Q: A tryptophan sits in a loop between helices at this site on the target, a DksA C4-type domain-containing protein from Actinomycetes. The binder is an antibody Fv.

Target: MHVPEQIPDHLDFVGRGWHPLLTRLHEQLVAVSPSYSVQQVKEKYGTLRIHLYTGMLRHLNLGNTDWPDPDQAARYKDEDDAARALVHAAEQESARTCEACGNPGVPRDRAWIKTLCDDCAGHR

Starting design: VH: QVQLVQSGAEVKKPGSSVKVSCKASGYTSDYAYVSWVRQAPGQGLEYLGIILTFPGAPNYNEKFKGRVTITADKSTSTAYMELSSLRSEDTAVYYCAREEVTSSSAPEPELVWGQGTMVTVSS VL: DVVMTQSPLSLPVTLGQPASISCRSSQSLVDSNGNTLFYWFQQRPGQSPRRLIYKVSNLDSGVPDRFSGSGSGTDFTLKISRVEAEDVGVYYCMQSLGGQSTFGQGTKLEIK

The predicted pose of the binder on its target:
Amino acid sequence: MHVPEQIPDHLDFVGRGWHPLLTRLHEQLVAVSPSYSVQQVKEKYGTLRIHLYTGMLRHLNLGNTDWPDPDQAARYKDEDDAARALVHAAEQESARTCEACGNPGVPRDRAWIKTLCDDCAGHR
Amino acid sequence: QVQLVQSGAEVKKPGSSVKVSCKASGYTSDYAYVSWVRQAPGQGLEYLGIILTFPGAPNYNEKFKGRVTITADKSTSTAYMELSSLRSEDTAVYYCAREEVTSSSAPEPELVWGQGTMVTVSS
Amino acid sequence: DVVMTQSPLSLPVTLGQPASISCRSSQSLVDSNGNTLFYWFQQRPGQSPRRLIYKVSNLDSGVPDRFSGSGSGTDFTLKISRVEAEDVGVYYCMQSLGGQSTFGQGTKLEIK
Repeated sequence: MHVPEQIPDHLDFVGRGWHPLLTRLHEQLVAVSPSYSVQQVKEKYGTLRIHLYTGMLRHLNLGNTDWPDPDQAARYKDEDDAARALVHAAEQESARTCEACGNPGVPRDRAWIKTLCDDCAGHR
Repeated sequence: QVQLVQSGAEVKKPGSSVKVSCKASGYTSDYAYVSWVRQAPGQGLEYLGIILTFPGAPNYNEKFKGRVTITADKSTSTAYMELSSLRSEDTAVYYCAREEVTSSSAPEPELVWGQGTMVTVSS
Repeated sequence: DVVMTQSPLSLPVTLGQPASISCRSSQSLVDSNGNTLFYWFQQRPGQSPRRLIYKVSNLDSGVPDRFSGSGSGTDFTLKISRVEAEDVGVYYCMQSLGGQSTFGQGTKLEIK
């Protein structure tokens, strides 16, 4: 099922080298949080920065006013923890993935920090 | 081990507002329920409301809706309760209580109480 | 709204004897998950309240096993098998359906 405003709808905010990484993250997220939506997907200081609506935040975004009982709150926490772990892993992988081409890369120390491979940083 | 420390006693005039703080110390998670309960002198316990500290969603006793505001500051592990339009019958000790939200497989978390804050409303 | 009615409101007891406190709710306290959101609290003189029992019958951490809770539907009971001097205080029942908690009036337990 396609849920509007999930990661596939936000690929254009970052370089194409990170699109396969984000696509894999989306598939993992659907398994733990099928209804998640994106608050923000961007590059900052050479890595992915990803903020999502999952768990309780997703519940509130749907306009629900029902107070969650302790079991529901625990399930929301489990969903949030699982999603956060997946996002963290993807952000870490982006630090070693060329944003331009997807080959292995390293952060480049210049006026705007970017993670690039040697070829994309240098040209030939 | 979590401990809760509340702000000090307050004396207020009718029609004013009071804001009581409840700071958690020790290891705490972002996910907790913080409840507010009061006790007028010689009387029983009365529930005011509760907040789920992340994302900061409060739920109020209807009797106090419109006069009570409950908030949480994740960065300082502090919850707040503000009661406006004070009346003499609002004279009470105000307590906070905190319970961590844990995974669905974990045992029931401990409910920890603050020491209480005396609020006196007199003309 | 849910009304919690305790009985008795005053309970003088001889040391070492049993004590029993009843609480009745104006409606069922069972949530959609099958949990009964009913609790007992103790408040010793000059102290903050303390939860004794959660979800009808489960002893909270550090609560002596001379305390027990029972009940179903709308009728609940707290029992102390042998009252000790440290048990002096006020006992409150509470329900928490929908995060809208209400307390009973309290039962003051005193030593004769």

How do the two meet?

A: Every structure and outcome here is computed, and none has been tested by experiment. Numbering is sequential along each chain; binder residues carry VH or VL, and the rest are the target's.

That tryptophan, W67, touches VH Y33, VH I50 and VH N59. VH L52, VH F54 and VH P55 cover a hydrophobic patch of M56, L57 and L60. VH Y31 and VH V101 lie against K77, while the first VL loop faces the acidic D69 and D71.

Q: What does the mutation VH F54K do?

A: Computed binding goes down. The phenylalanine rests on L57, whereas the lysine variant cannot be placed reliably on the target. A charged side chain is probably a poor partner for that leucine.

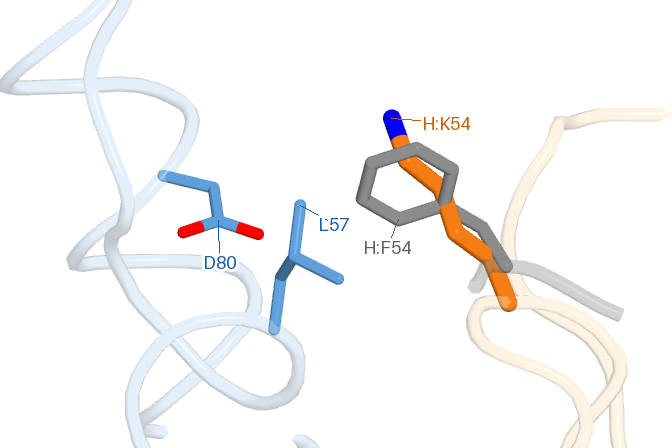
VH F54K near L57 and D80, with the old side chain gray, the new one orange and target residues blue. Each close-up shows one of several predicted models, with close polar atoms joined by dashes; the description keeps to bonds found in a majority of the models.

Q: And VH Y33D/L52Y?

A: This pair lowers computed binding. VH Y33 contacts W67 and A73 and hydrogen-bonds to the P68 backbone, and VH L52 meets M56. The variant has no dependable pose. Losing a ring beside W67 or crowding M56 could each be responsible.

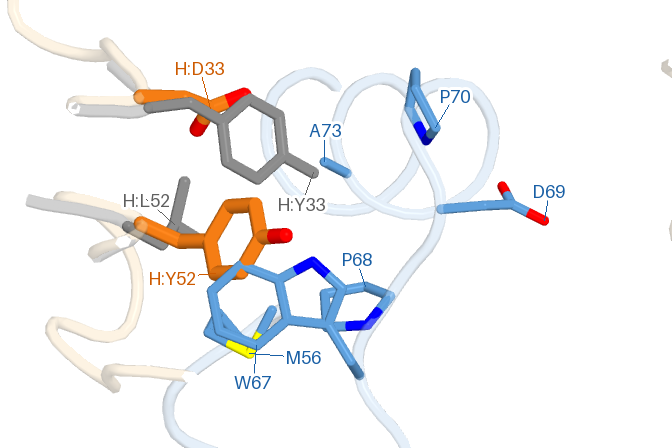
VH Y33D/L52Y laid onto the earlier pose, near M56, W67, P68 and A73.

Q: How does VH F54H/S103N fare?

A: Computed binding falls, so the start remains the best design so far. VH F54 has its contact with L57 to lose, while VH S103 only grazes A74 and D78. The new arrangement is uncertain, and the more polar histidine is a plausible cause, though it is not tested alone.

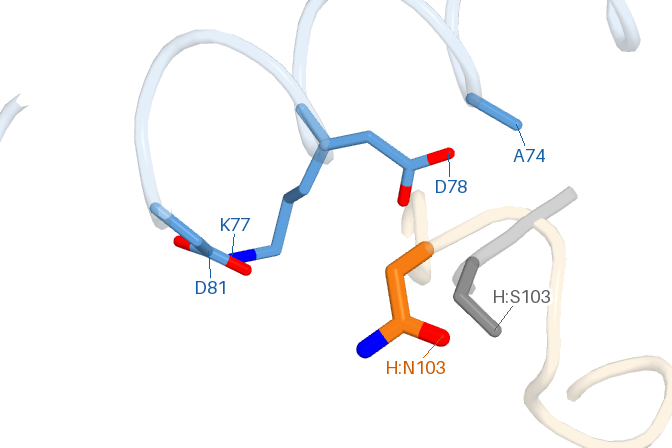
VH S103N near A74, K77, D78 and D81.

Q: What about VH T102E?

A: Computed binding holds about steady, and the mutation is not kept. Threonine and glutamate both just brush A74 and K77, which suggests a peripheral position. A salt bridge appears between VL K55 and D71, with no evident net benefit.

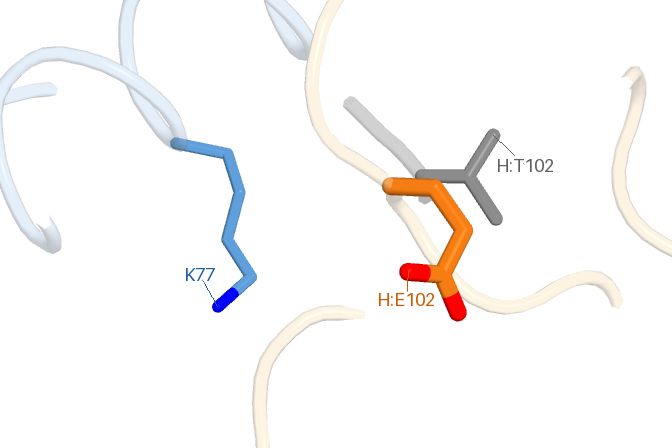
VH T102E beside K77.

Q: What happens with VH A57K?

A: Computed binding goes up, making this the best design so far. Alanine hardly reaches L60 and W67, but lysine lies against both. Its long hydrocarbon stem probably supplies the packing, since a lysine can do that while leaving its charged tip in water.

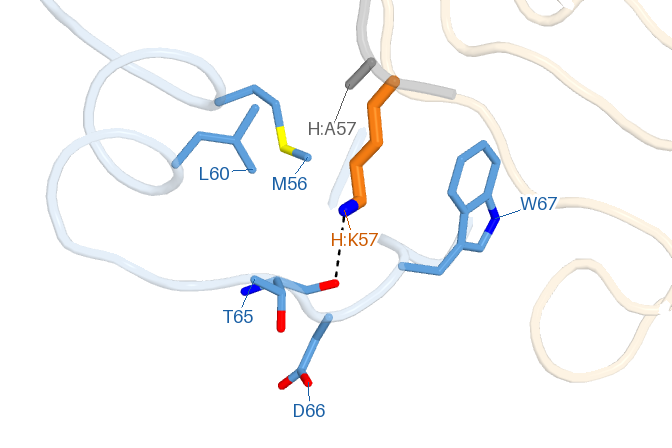
VH A57K near M56, L60, D66 and W67.

Q: With that lysine in place, what does VH P58A do?

A: It raises computed binding again and is carried forward. Neither proline nor alanine does more than skim W67, and the differences lie elsewhere. VH Y31 gains contact with M56 and a hydrogen bond to R84, and VH L52 reaches W67, although VH K57 stops packing there. Removing the rigid proline may let the loop and its neighbors settle differently.

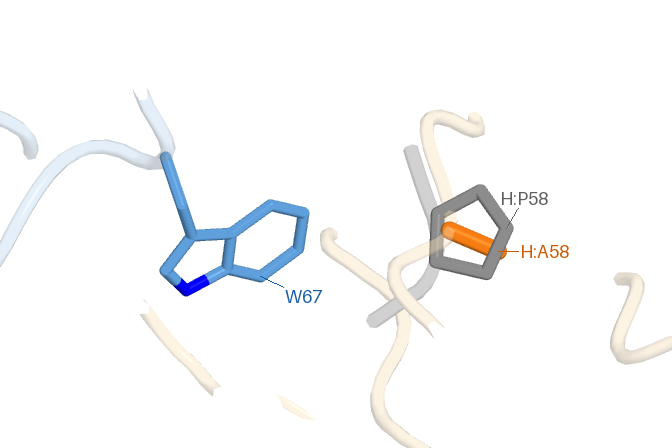
VH P58A beside W67.

Q: The next step is VH I50D. What comes of it?

A: Computed binding drops sharply. Isoleucine sits against W67, and with aspartate no trustworthy pose emerges. The likely reason is that a carboxylate gives up nonpolar contact and is costly to bury beside the tryptophan ring.

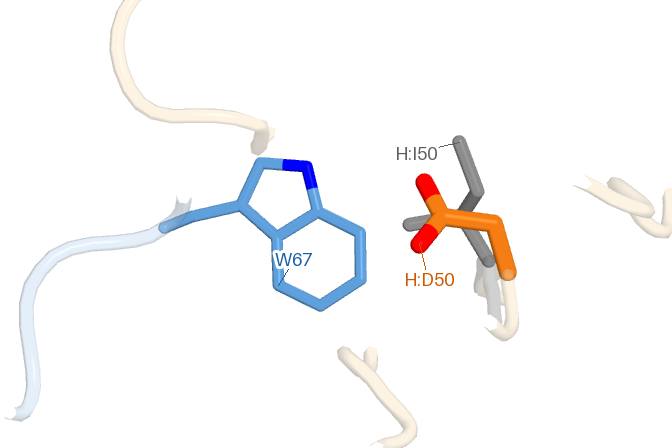
VH I50D laid onto the earlier pose, beside W67.

Q: What about changing both chains, with VH T102V/VL D31Y?

A: Computed binding rises, and both mutations join the best design so far. VL D31 holds a negative charge close to D69; tyrosine removes it, lies against D66 and D69, and hydrogen-bonds to D66. VH V102 merely grazes A74. Elsewhere, D69 gains a hydrogen bond from VL N35 and contact with VL L37, though VH E108 now sits near the like charge of D71. The contacts point to the tyrosine, but this step cannot divide the credit.

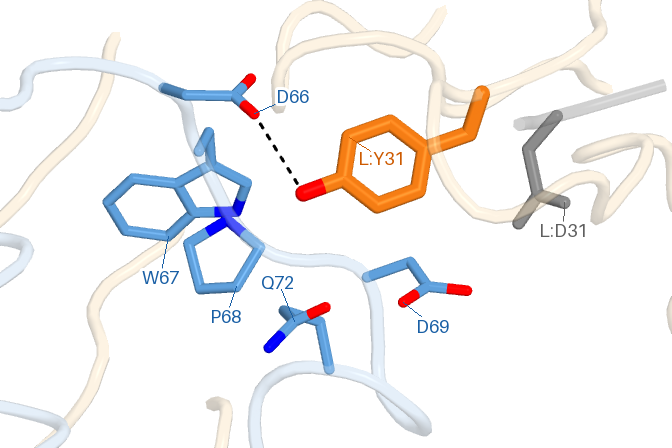
VL D31Y near D66, W67, P68 and D69.

Q: Does VH Y33F change anything?

A: Computed binding is essentially unchanged, and the tyrosine stays. Phenylalanine keeps the contacts with W67, P70 and A73 but loses the hydrogen bonds to the backbone of P68 and D69. The ring therefore seems to matter more than the hydroxyl.

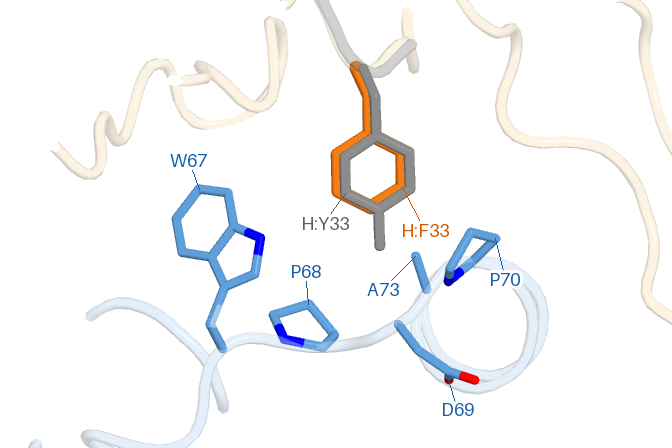
VH Y33F among W67, P68, D69, P70 and A73.

Q: And VH Y31I/VL L37F?

A: There is a large fall in computed binding. VH Y31 spans M56, K77, D80 and R84, hydrogen-bonding to the last two, whereas isoleucine only brushes Q39 and L57. VL F37 meets K77 where the leucine meets D69. The pose shifts, VH Y33 loses its links to D69 and P70, and VH P55 leaves L57. Either mutation could be displacing the antibody.

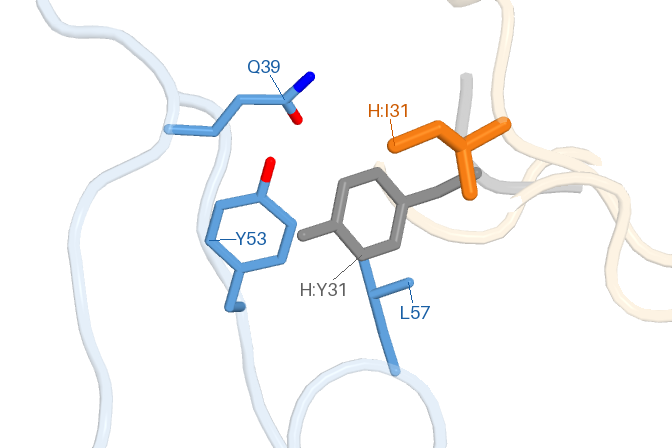
VH Y31I near Q39, Y53 and L57, with the old binder laid onto the new pose.

Q: How does VH F54L compare?

A: Computed binding goes down. Phenylalanine now covers both M56 and L57, while leucine makes only glancing contact with M56. Taken with the lysine and histidine variants, this suggests that the position needs a side chain both large and nonpolar.

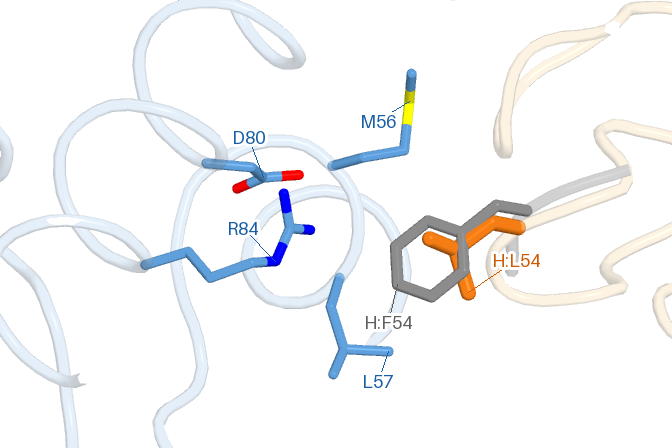
VH F54L near M56, L57, D80 and R84.

Q: What does VH P55T give?

A: Much lower computed binding. Proline fits against L57, L60 and N61; threonine keeps L60 but trades the others for M56. VH Y33 also loses P70 and its hydrogen bond to D69, and easing the repulsion between VH E108 and D71 does not compensate. This proline may both fill the patch and hold the loop's shape.

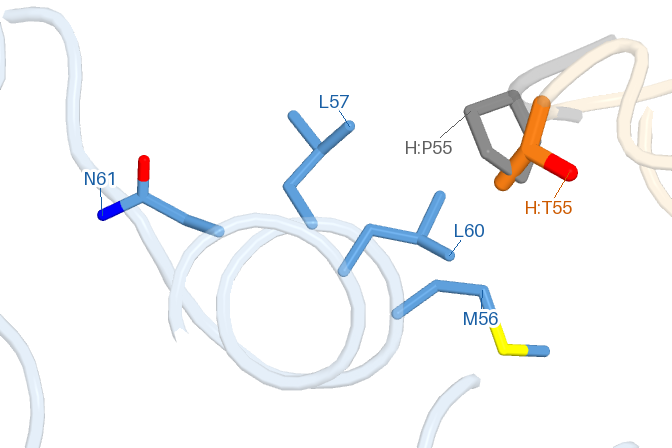
VH P55T near M56, L57, L60 and N61.

Q: What is the result of VL L37F/G98A?

A: Computed binding goes down steeply. The antibody takes a different pose, with VL F37 on K77 instead of D69. VL G98 just skims W67, while alanine lightly touches W67 through P70 and A73. Added bulk at either position may spoil the fit. Both variants containing VL L37F move and fare badly, which casts suspicion on it without isolating it.

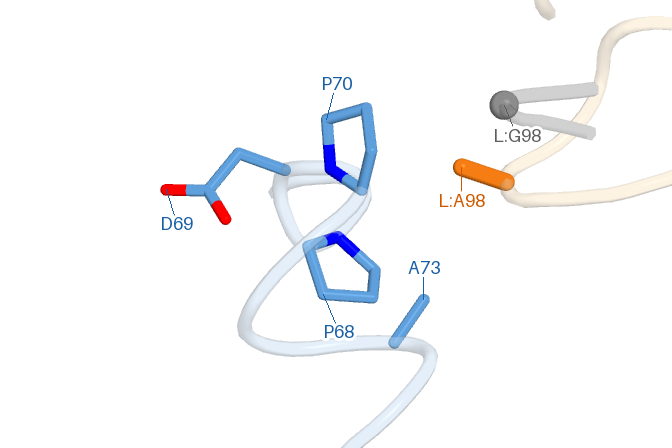
VL G98A near P68, D69, P70 and A73, with the old binder laid onto the new pose.

Q: And the step VH Y31F/VL Y31N?

A: It brings computed binding down. VH F31 retains only K77, losing M56 and the hydrogen-bonded D80 and R84. VL N31 hydrogen-bonds to D69 but gives up the tyrosine's packing and its bond to D66. A new hydrogen bond from VL N33 to Q72 does not make up the difference, which could stem from either mutation.

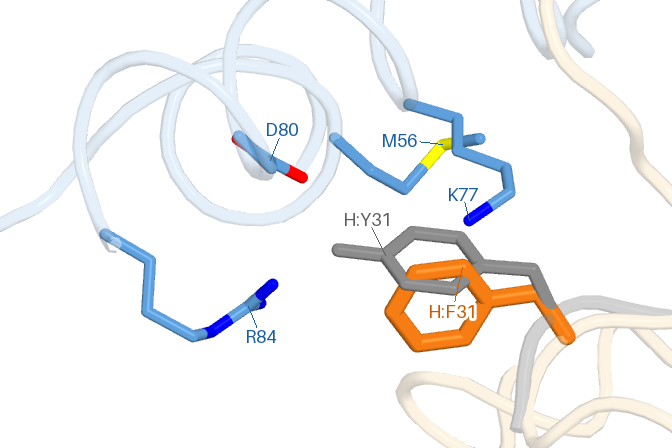
VH Y31F near M56, K77, D80 and R84.

Q: What about VH Y33F/V101M?

A: Computed binding falls a long way. Methionine adds M56 to the valine's contacts with A73 and K77, but VH F33 keeps only A73. VH Y31 and VH F54 both lose M56, and VH Y31 loses its hydrogen bond to D80. Since VH Y33F alone is neutral, the methionine is the likely cause, by itself or in combination, perhaps because it pushes its neighbors off M56.

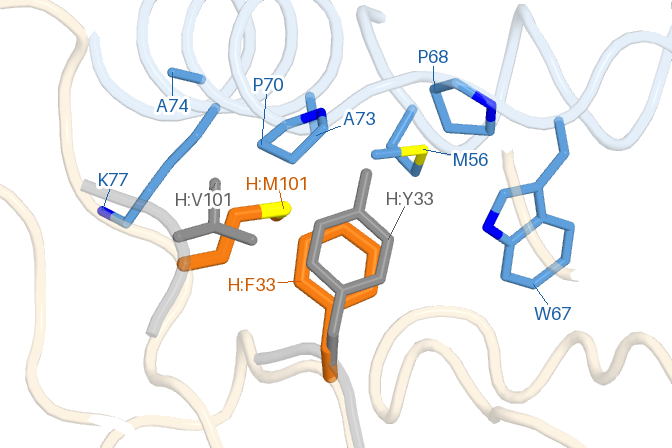
VH Y33F/V101M near M56, W67, A73 and K77.

Q: Which design ranks highest overall?

A: The one carrying VH A57K/P58A/T102V and VL D31Y. Its computed binding is far above the start's, and its interface is predicted with confidence.

Its sequence: VH: QVQLVQSGAEVKKPGSSVKVSCKASGYTSDYAYVSWVRQAPGQGLEYLGIILTFPGKANYNEKFKGRVTITADKSTSTAYMELSSLRSEDTAVYYCAREEVVSSSAPEPELVWGQGTMVTVSS VL: DVVMTQSPLSLPVTLGQPASISCRSSQSLVYSNGNTLFYWFQQRPGQSPRRLIYKVSNLDSGVPDRFSGSGSGTDFTLKISRVEAEDVGVYYCMQSLGGQSTFGQGTKLEIK

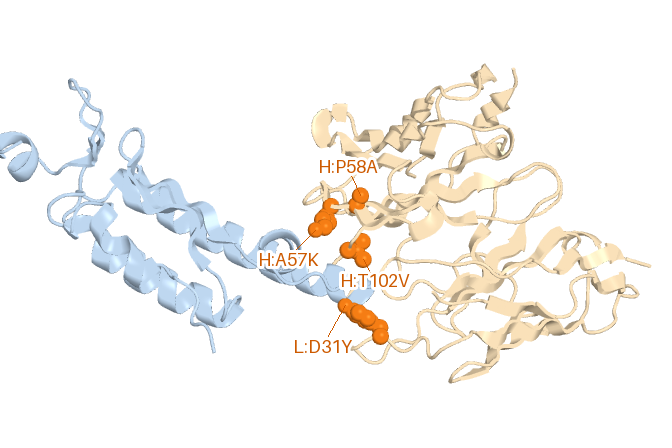
The whole final complex, with the target pale blue, the binder pale orange and side chains that differ from the start as orange spheres.

Q: So what does this target want from a binder?

A: The predictions favor nonpolar cover for W67, from VH I50 and an aromatic ring at VH 33, whose hydroxyl appears optional. Over M56, L57 and L60 they favor VH F54 and VH P55, with a long side chain such as lysine at VH 57 and alanine rather than proline at VH 58.

On the polar parts of the site they favor tyrosines that both pack and hydrogen-bond: VH Y31 toward D80 and R84, and VL Y31 toward D66. The evidence for these comes from paired mutations, as it does for keeping VH V101, VL L37 and VL G98 no larger than they are.

They argue against acidic residues facing W67 or D69, smaller or more polar replacements for VH F54, and extra bulk that gains a contact while dislodging others.